The target is Cys-tRNA(Pro)/Cys-tRNA(Cys) deacylase from Peptostreptococcaceae.

Target sequence: MKTKKTNAMRILEEKNINYTAHEYDSKGFMSGTEVAGKVGFANERVFKTLVTQGEKEYYVFILPSDAELSLKKAAKLAGEKNIHMINPNDLKKVTGYIKGGCSPVGMRKEYKTFIHDSALNQETILVSGGALGCQVEIEPKTLIENFDIQAEDIIQ

Starting minibinder sequence: MKKEKIFSILEEAKERLSLSDEEFEEILKLAKEILVELGKAEKIEELEKELEFAYFEAANKFPQTEREAKRAVKKLEKIVRKFLNN

All structures and binding outcomes here are computed predictions, and none has been measured.

## Variant 1: F56D

Is F56D, in the binder's third helix, predicted to bind better or worse than the starting design?

Result: Better; predicted binding improves. F56 lies against target P88 and K99. Aspartate gives up the proline contact but forms a salt bridge with K99, which plausibly suits that lysine better than a ring does. Binder L17 and D21 also gain backbone hydrogen bonds to the target, while L19 loses one. This variant becomes the baseline.

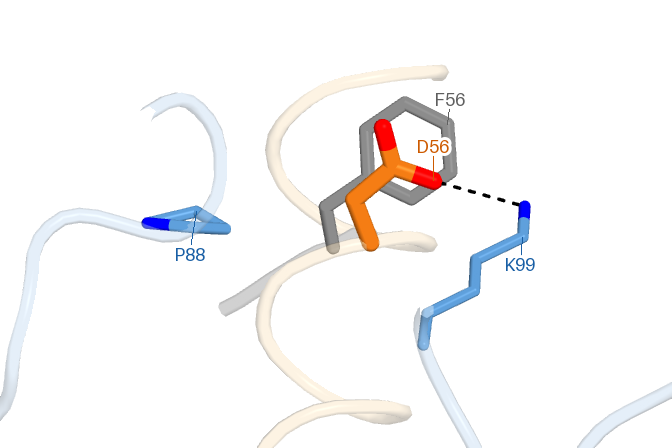
F56D beside target P88 and K99, with the old side chain gray, the new one orange and target residues blue. Each close-up shows one of several predicted models, with close polar atoms joined by dashes; some don't hold up in repeat predictions, and the text doesn't count them.

## Variant 2: F53Y+A59K

Does F53Y+A59K, both in helix 3, bind less or more avidly than the baseline in the model?

Result: Far less avidly, as modelled. In the baseline, F53 touches target P88, while A59 touches target K99 and shares a backbone hydrogen bond with G100. The variant cannot be placed reliably on the target, so neither replacement can be singled out.

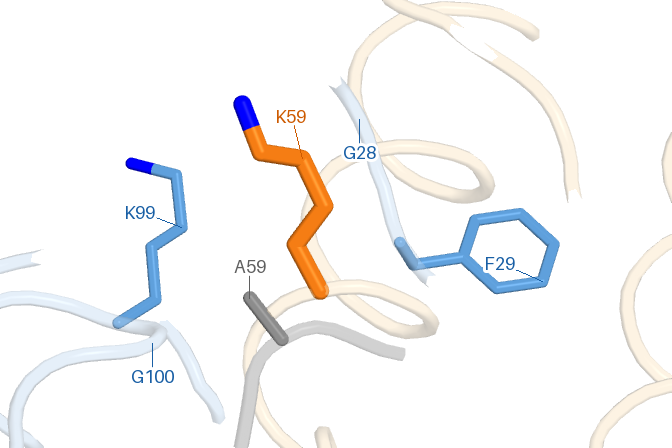
A59K with target G28, F29, K99 and G100.

## Variant 3: F53Y+Q64L

Is F53Y+Q64L expected to weaken the interaction?

Result: No, the predicted interaction is essentially unaffected. Y53 meets target P88 as phenylalanine does. In the loop between helices 3 and 4, L64 keeps glutamine's contact with target F29 and its backbone hydrogen bonds to M30 and G32. The preserved contacts fit the outcome, though opposing effects could cancel. The baseline stands.

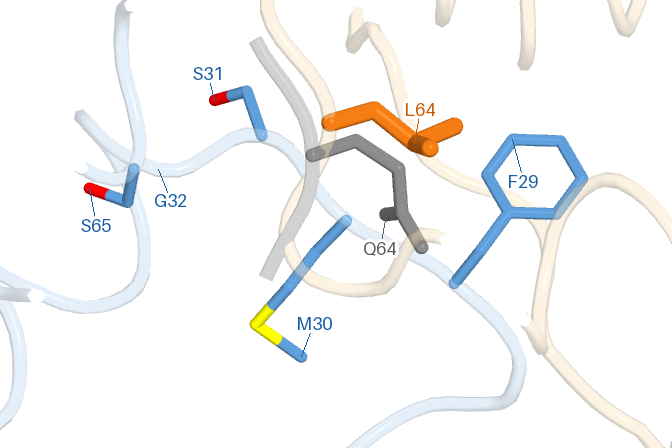
Q64L with target F29, M30, S31, G32 and S65.

## Variant 4: Q64L

Would Q64L alone be worth ordering, judged by predicted binding?

Result: Predicted binding drops sharply, which argues against it. No dependable model of the complex emerges. Leucine could in principle keep the backbone bonds to target M30 and G32, as it does alongside F53Y, so the contacts do not explain the drop. The baseline keeps Q64.

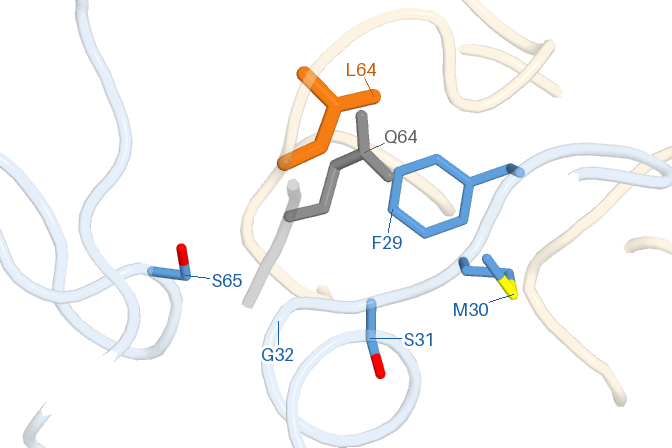
Q64L with target F29, M30, S31, G32 and S65.

## Variant 5: Y55W+V73I

How avidly is Y55W+V73I predicted to bind, compared with the baseline?

Result: Much less avidly, by prediction. Binder Y55 in helix 3 and V73 in helix 4 both touch target F29. Enlarging both may crowd that ring, but the variant's placement is too uncertain to confirm this, and it is set aside.

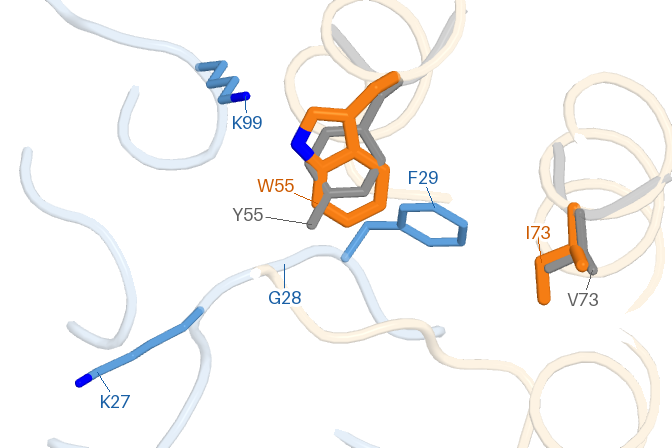
Y55W+V73I laid onto the earlier design's pose, with target K27, G28, F29 and K99.

## Variant 6: F62M+Q64L

Does F62M+Q64L, both in the loop after helix 3, weaken the modelled interaction?

Result: No, the modelled interaction tightens greatly. M62 keeps phenylalanine's contacts with target Y24, F29 and M30, giving up G100. L64 retains the F29 contact and its backbone bonds. Binder P63 gains a backbone hydrogen bond to target K48, and T65 a hydrogen bond to target E68.

Since Q64L alone fares badly, M62 matters in this pairing, perhaps because its flexible chain lets the loop settle. F62M is not tested alone. Both replacements enter the baseline.

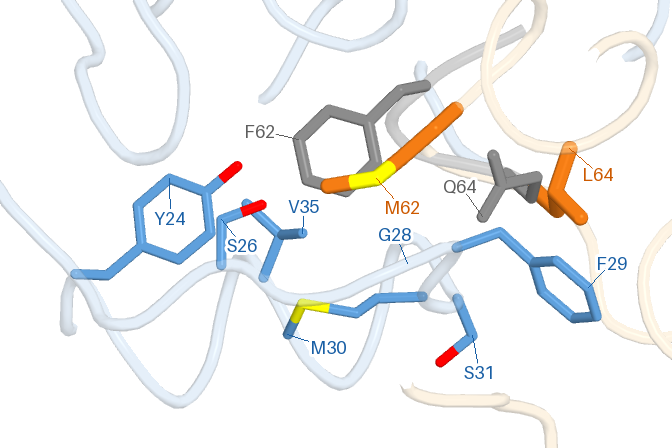
F62M+Q64L with target Y24, S26, G28, F29, M30, S31 and V35.

## Variant 7: E57N

Should we expect better or worse binding from E57N, in helix 3?

Result: Worse; expected binding drops. E57 rests against target P88, which the shorter asparagine only grazes. Lost reach is a likely cause, although the charge also goes. The baseline keeps E57.

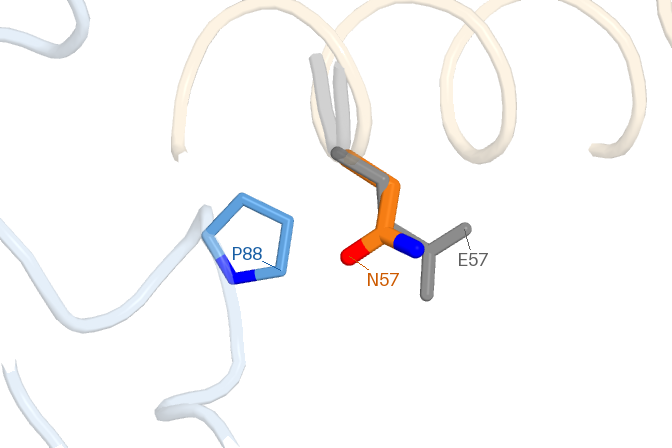
E57N with target P88.

## Variant 8: L64P

Is the loop replacement L64P computed to bind less or more avidly?

Result: Far less avidly, as computed. Proline has no backbone NH to donate, and the hydrogen bond with target M30 disappears while that with G32 survives. Its side chain meets M30 and S31 instead of F29, and binder M62 and P63 lose contacts too. The disturbed loop probably explains the loss, and L64 stays.

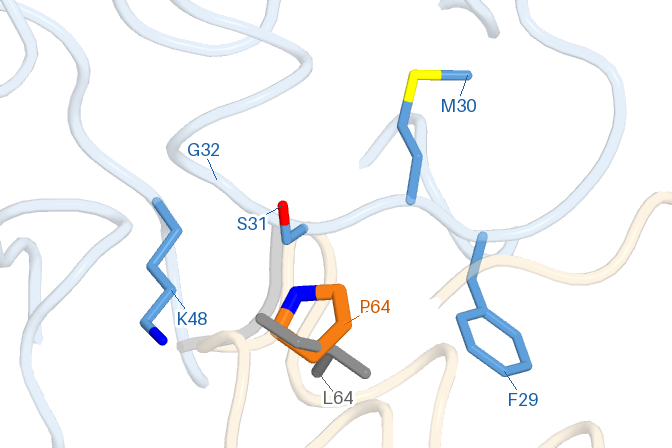
L64P with target F29, M30, S31, G32 and K48.

## Variant 9: F53L+L64I

Does F53L+L64I loosen the predicted interaction?

Result: Yes, it is predicted to weaken it. The smaller L53 still touches target P88 but no longer reaches N87. I64 keeps the F29 contact and both backbone bonds. Reduced coverage at 53 or isoleucine's branching close to the loop backbone could be responsible. Neither replacement is kept.

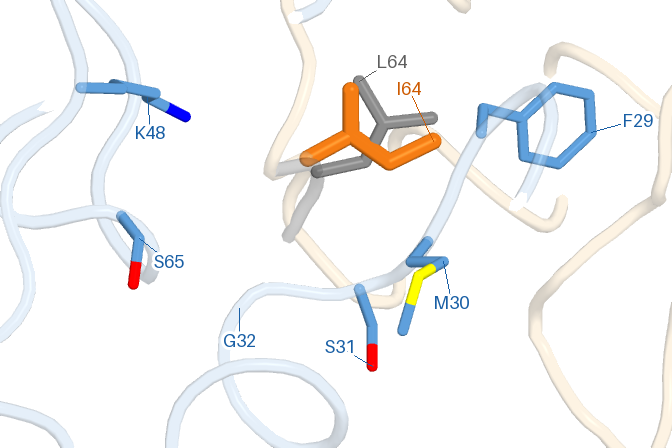
L64I with target F29, M30, S31, G32, K48 and S65.

## Variant 10: A58I+N60Y

Before ordering A58I+N60Y, both in helix 3, should we expect better or worse binding?

Result: Much worse; predicted binding falls steeply. In the baseline, A58 sits against target F29 and N60 against P88. Either larger side chain may not fit, but there is no trustworthy bound structure to check. The baseline is unchanged.

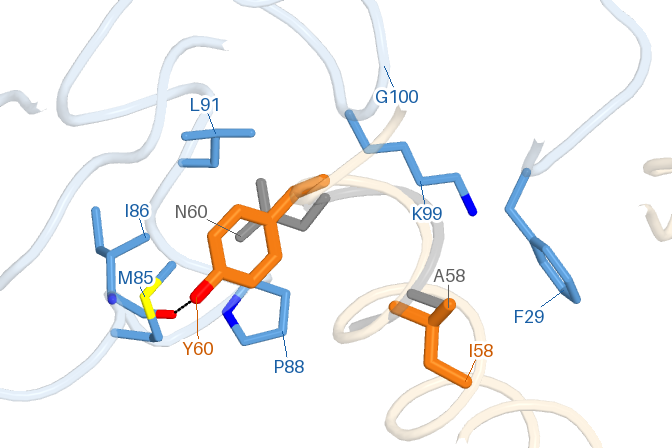
A58I+N60Y with target F29, M85, I86, P88, L91, K99 and G100.

## Variant 11: Y55T+M62L

Does the model have Y55T+M62L binding more avidly than the baseline, or less?

Result: Far less avidly in the model. T55 still touches target F29, but without an aromatic ring. L62 keeps F29 and gains G100 while losing Y24 and M30, and binder V73 loses F29. Thinner nonpolar coverage of this target loop is a plausible cause, with either replacement contributing. Neither is adopted.

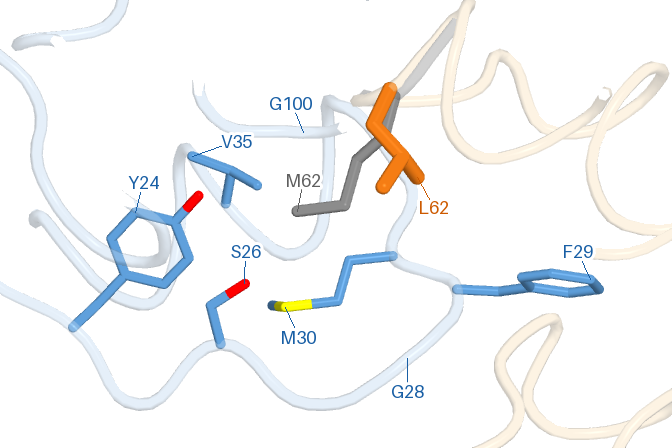
M62L with target Y24, S26, G28, F29, M30, V35 and G100.

## Variant 12: L19P+K61L

Is L19P+K61L predicted to weaken the interaction?

Result: Yes, the predicted interaction weakens. In the loop after helix 1, P19 still touches target F29 but loses leucine's backbone hydrogen bond to it. Binder L17 also loses its bond to target S31. In helix 3, L61 adds target L50 to the existing M85 contact. The backbone disruption may outweigh that gain, though the pair is not separated. The baseline stands.

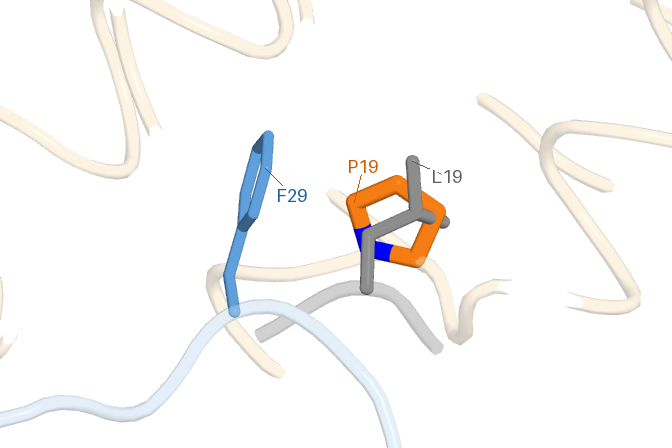
L19P with target F29.

## Variant 13: A59N+A72L

With A59N+A72L, is computed binding better or worse than the baseline's?

Result: Considerably worse, as computed. N59 stays against target K99 but loses the backbone hydrogen bond with G100. In helix 4, L72 touches target F29 as alanine does, while binder A58 loses that ring. The missing bond or the extra bulk beside F29 could be the cause. Both alanines stay in the baseline.

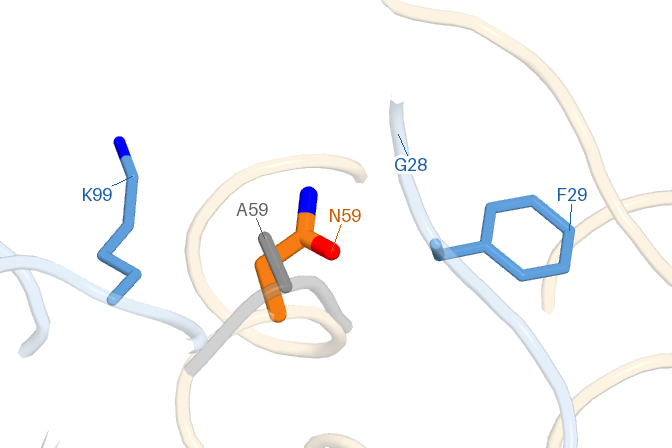
A59N with target G28, F29 and K99.

## Variant 14: Y55F+A59K

Should Y55F+A59K, both in helix 3, bind less or more avidly according to the prediction?

Result: More avidly, the prediction says. F55, lacking tyrosine's hydroxyl, touches target G28 as well as F29. K59 trades contact with target K99 for G28 and F29, presumably using its long hydrocarbon stem, and keeps the G100 backbone bond. Binder D21 and N60 gain hydrogen bonds to the backbones of target G28 and I86.

Fuller coverage of this loop may explain the gain. Both replacements enter the baseline and share the credit, and the contrast with variant 2 suggests that K59 depends on its context.

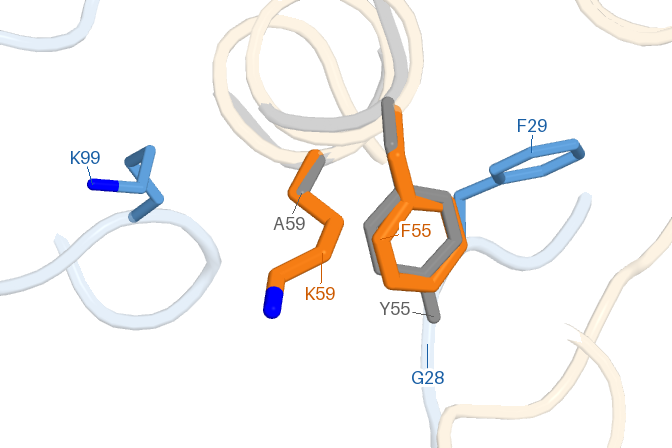
Y55F+A59K with target G28, F29 and K99.

## Variant 15: E57Q

Does E57Q weaken the computed interaction?

Result: No, the computed interaction is about the same. Glutamine matches glutamate's length and still rests against target P88. Together with E57N, this suggests that reach matters more than charge here. The baseline retains E57.

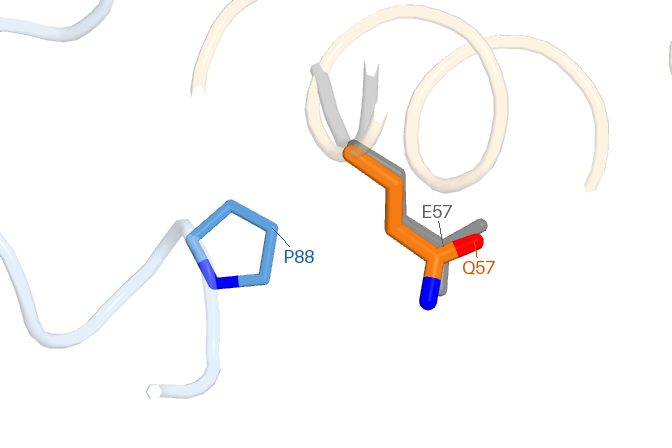
E57Q with target P88.

## Variant 16: L64K+E68V

If L64K+E68V were up for ordering, would predicted binding be better or worse?

Result: Far worse; predicted binding drops heavily. In the baseline, L64 touches target F29, and binder E68 in helix 4 forms a salt bridge with target K48, despite lying near the target's own E68. Valine cannot make that bridge, and lysine adds a charge beside a nonpolar ring. Either could hurt, but the bound arrangement is too uncertain to tell. Neither is kept.

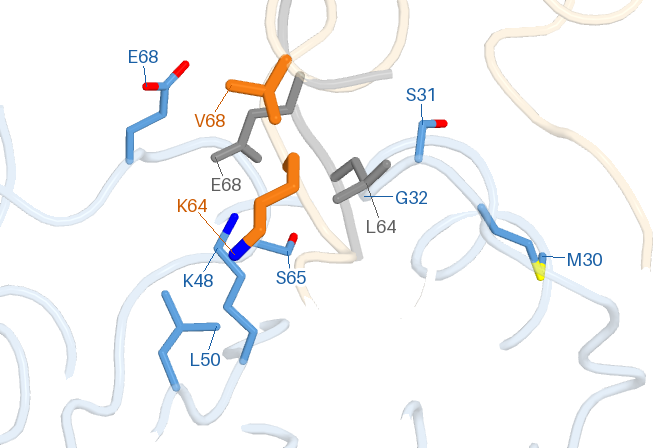
L64K+E68V laid onto the earlier design's pose, with target M30, S31, G32, K48, L50, S65 and E68.

## Variant 17: A69V

Is A69V, in helix 4, expected to bind less or more avidly?

Result: About equally avidly, by prediction. Alanine only brushes target F29, and valine touches S31 instead. There seems to be room for the larger group but little to gain from it, so A69 stays.

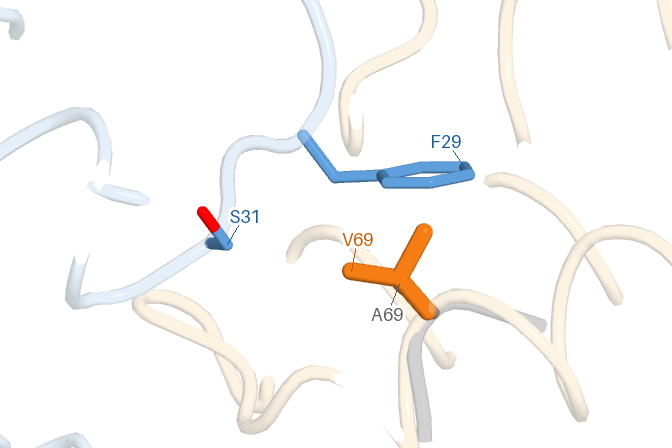
A69V with target F29 and S31.

## What the predictions favor

The best design is variant 14, carrying Y55F+F56D+A59K+F62M+Q64L. It is predicted to bind far better than the starting design, and its interface is modelled with confidence.

Final sequence: MKKEKIFSILEEAKERLSLSDEEFEEILKLAKEILVELGKAEKIEELEKELEFAFDEAKNKMPLTEREAKRAVKKLEKIVRKFLNN

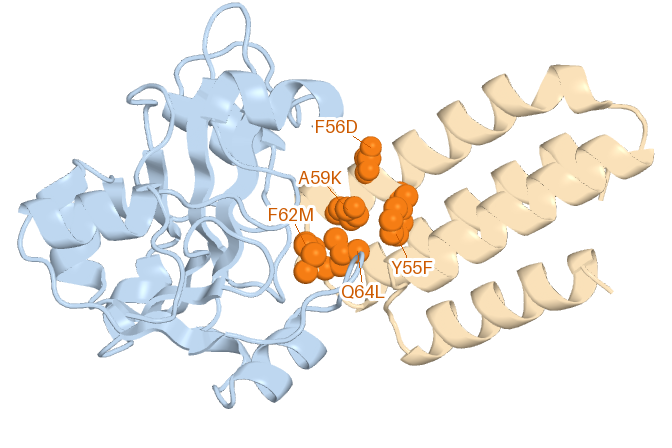
The final complex, with the target pale blue, the binder pale orange and side chains that differ from the start as orange spheres.

The predictions favor a close, largely nonpolar enclosure of target F29, built from binder L19, F55, A58, K59, M62, L64, A72 and V73. Methionine at 62 with leucine at 64 is favored, as is phenylalanine at 55 with lysine at 59, each as a pair. Backbone hydrogen bonds frame this site: binder 17 to target S31, 19 to F29, 59 to G100, and 64 to M30 and G32.

Near target P88, the models favor keeping a ring at binder 53 and the reach of glutamate or glutamine at 57. Aspartate is preferred to phenylalanine at 56, beside target K99, although their salt bridge is absent from the final model. That model pairs binder E68 with target K48, and binder R67 and R71 with target E68.

The predictions argue against proline at 64 and a shortened side chain at 57. Evidence from paired replacements also cautions against proline at 19, removing the acid at 68, and added bulk at 58, 72 or 73 around target F29.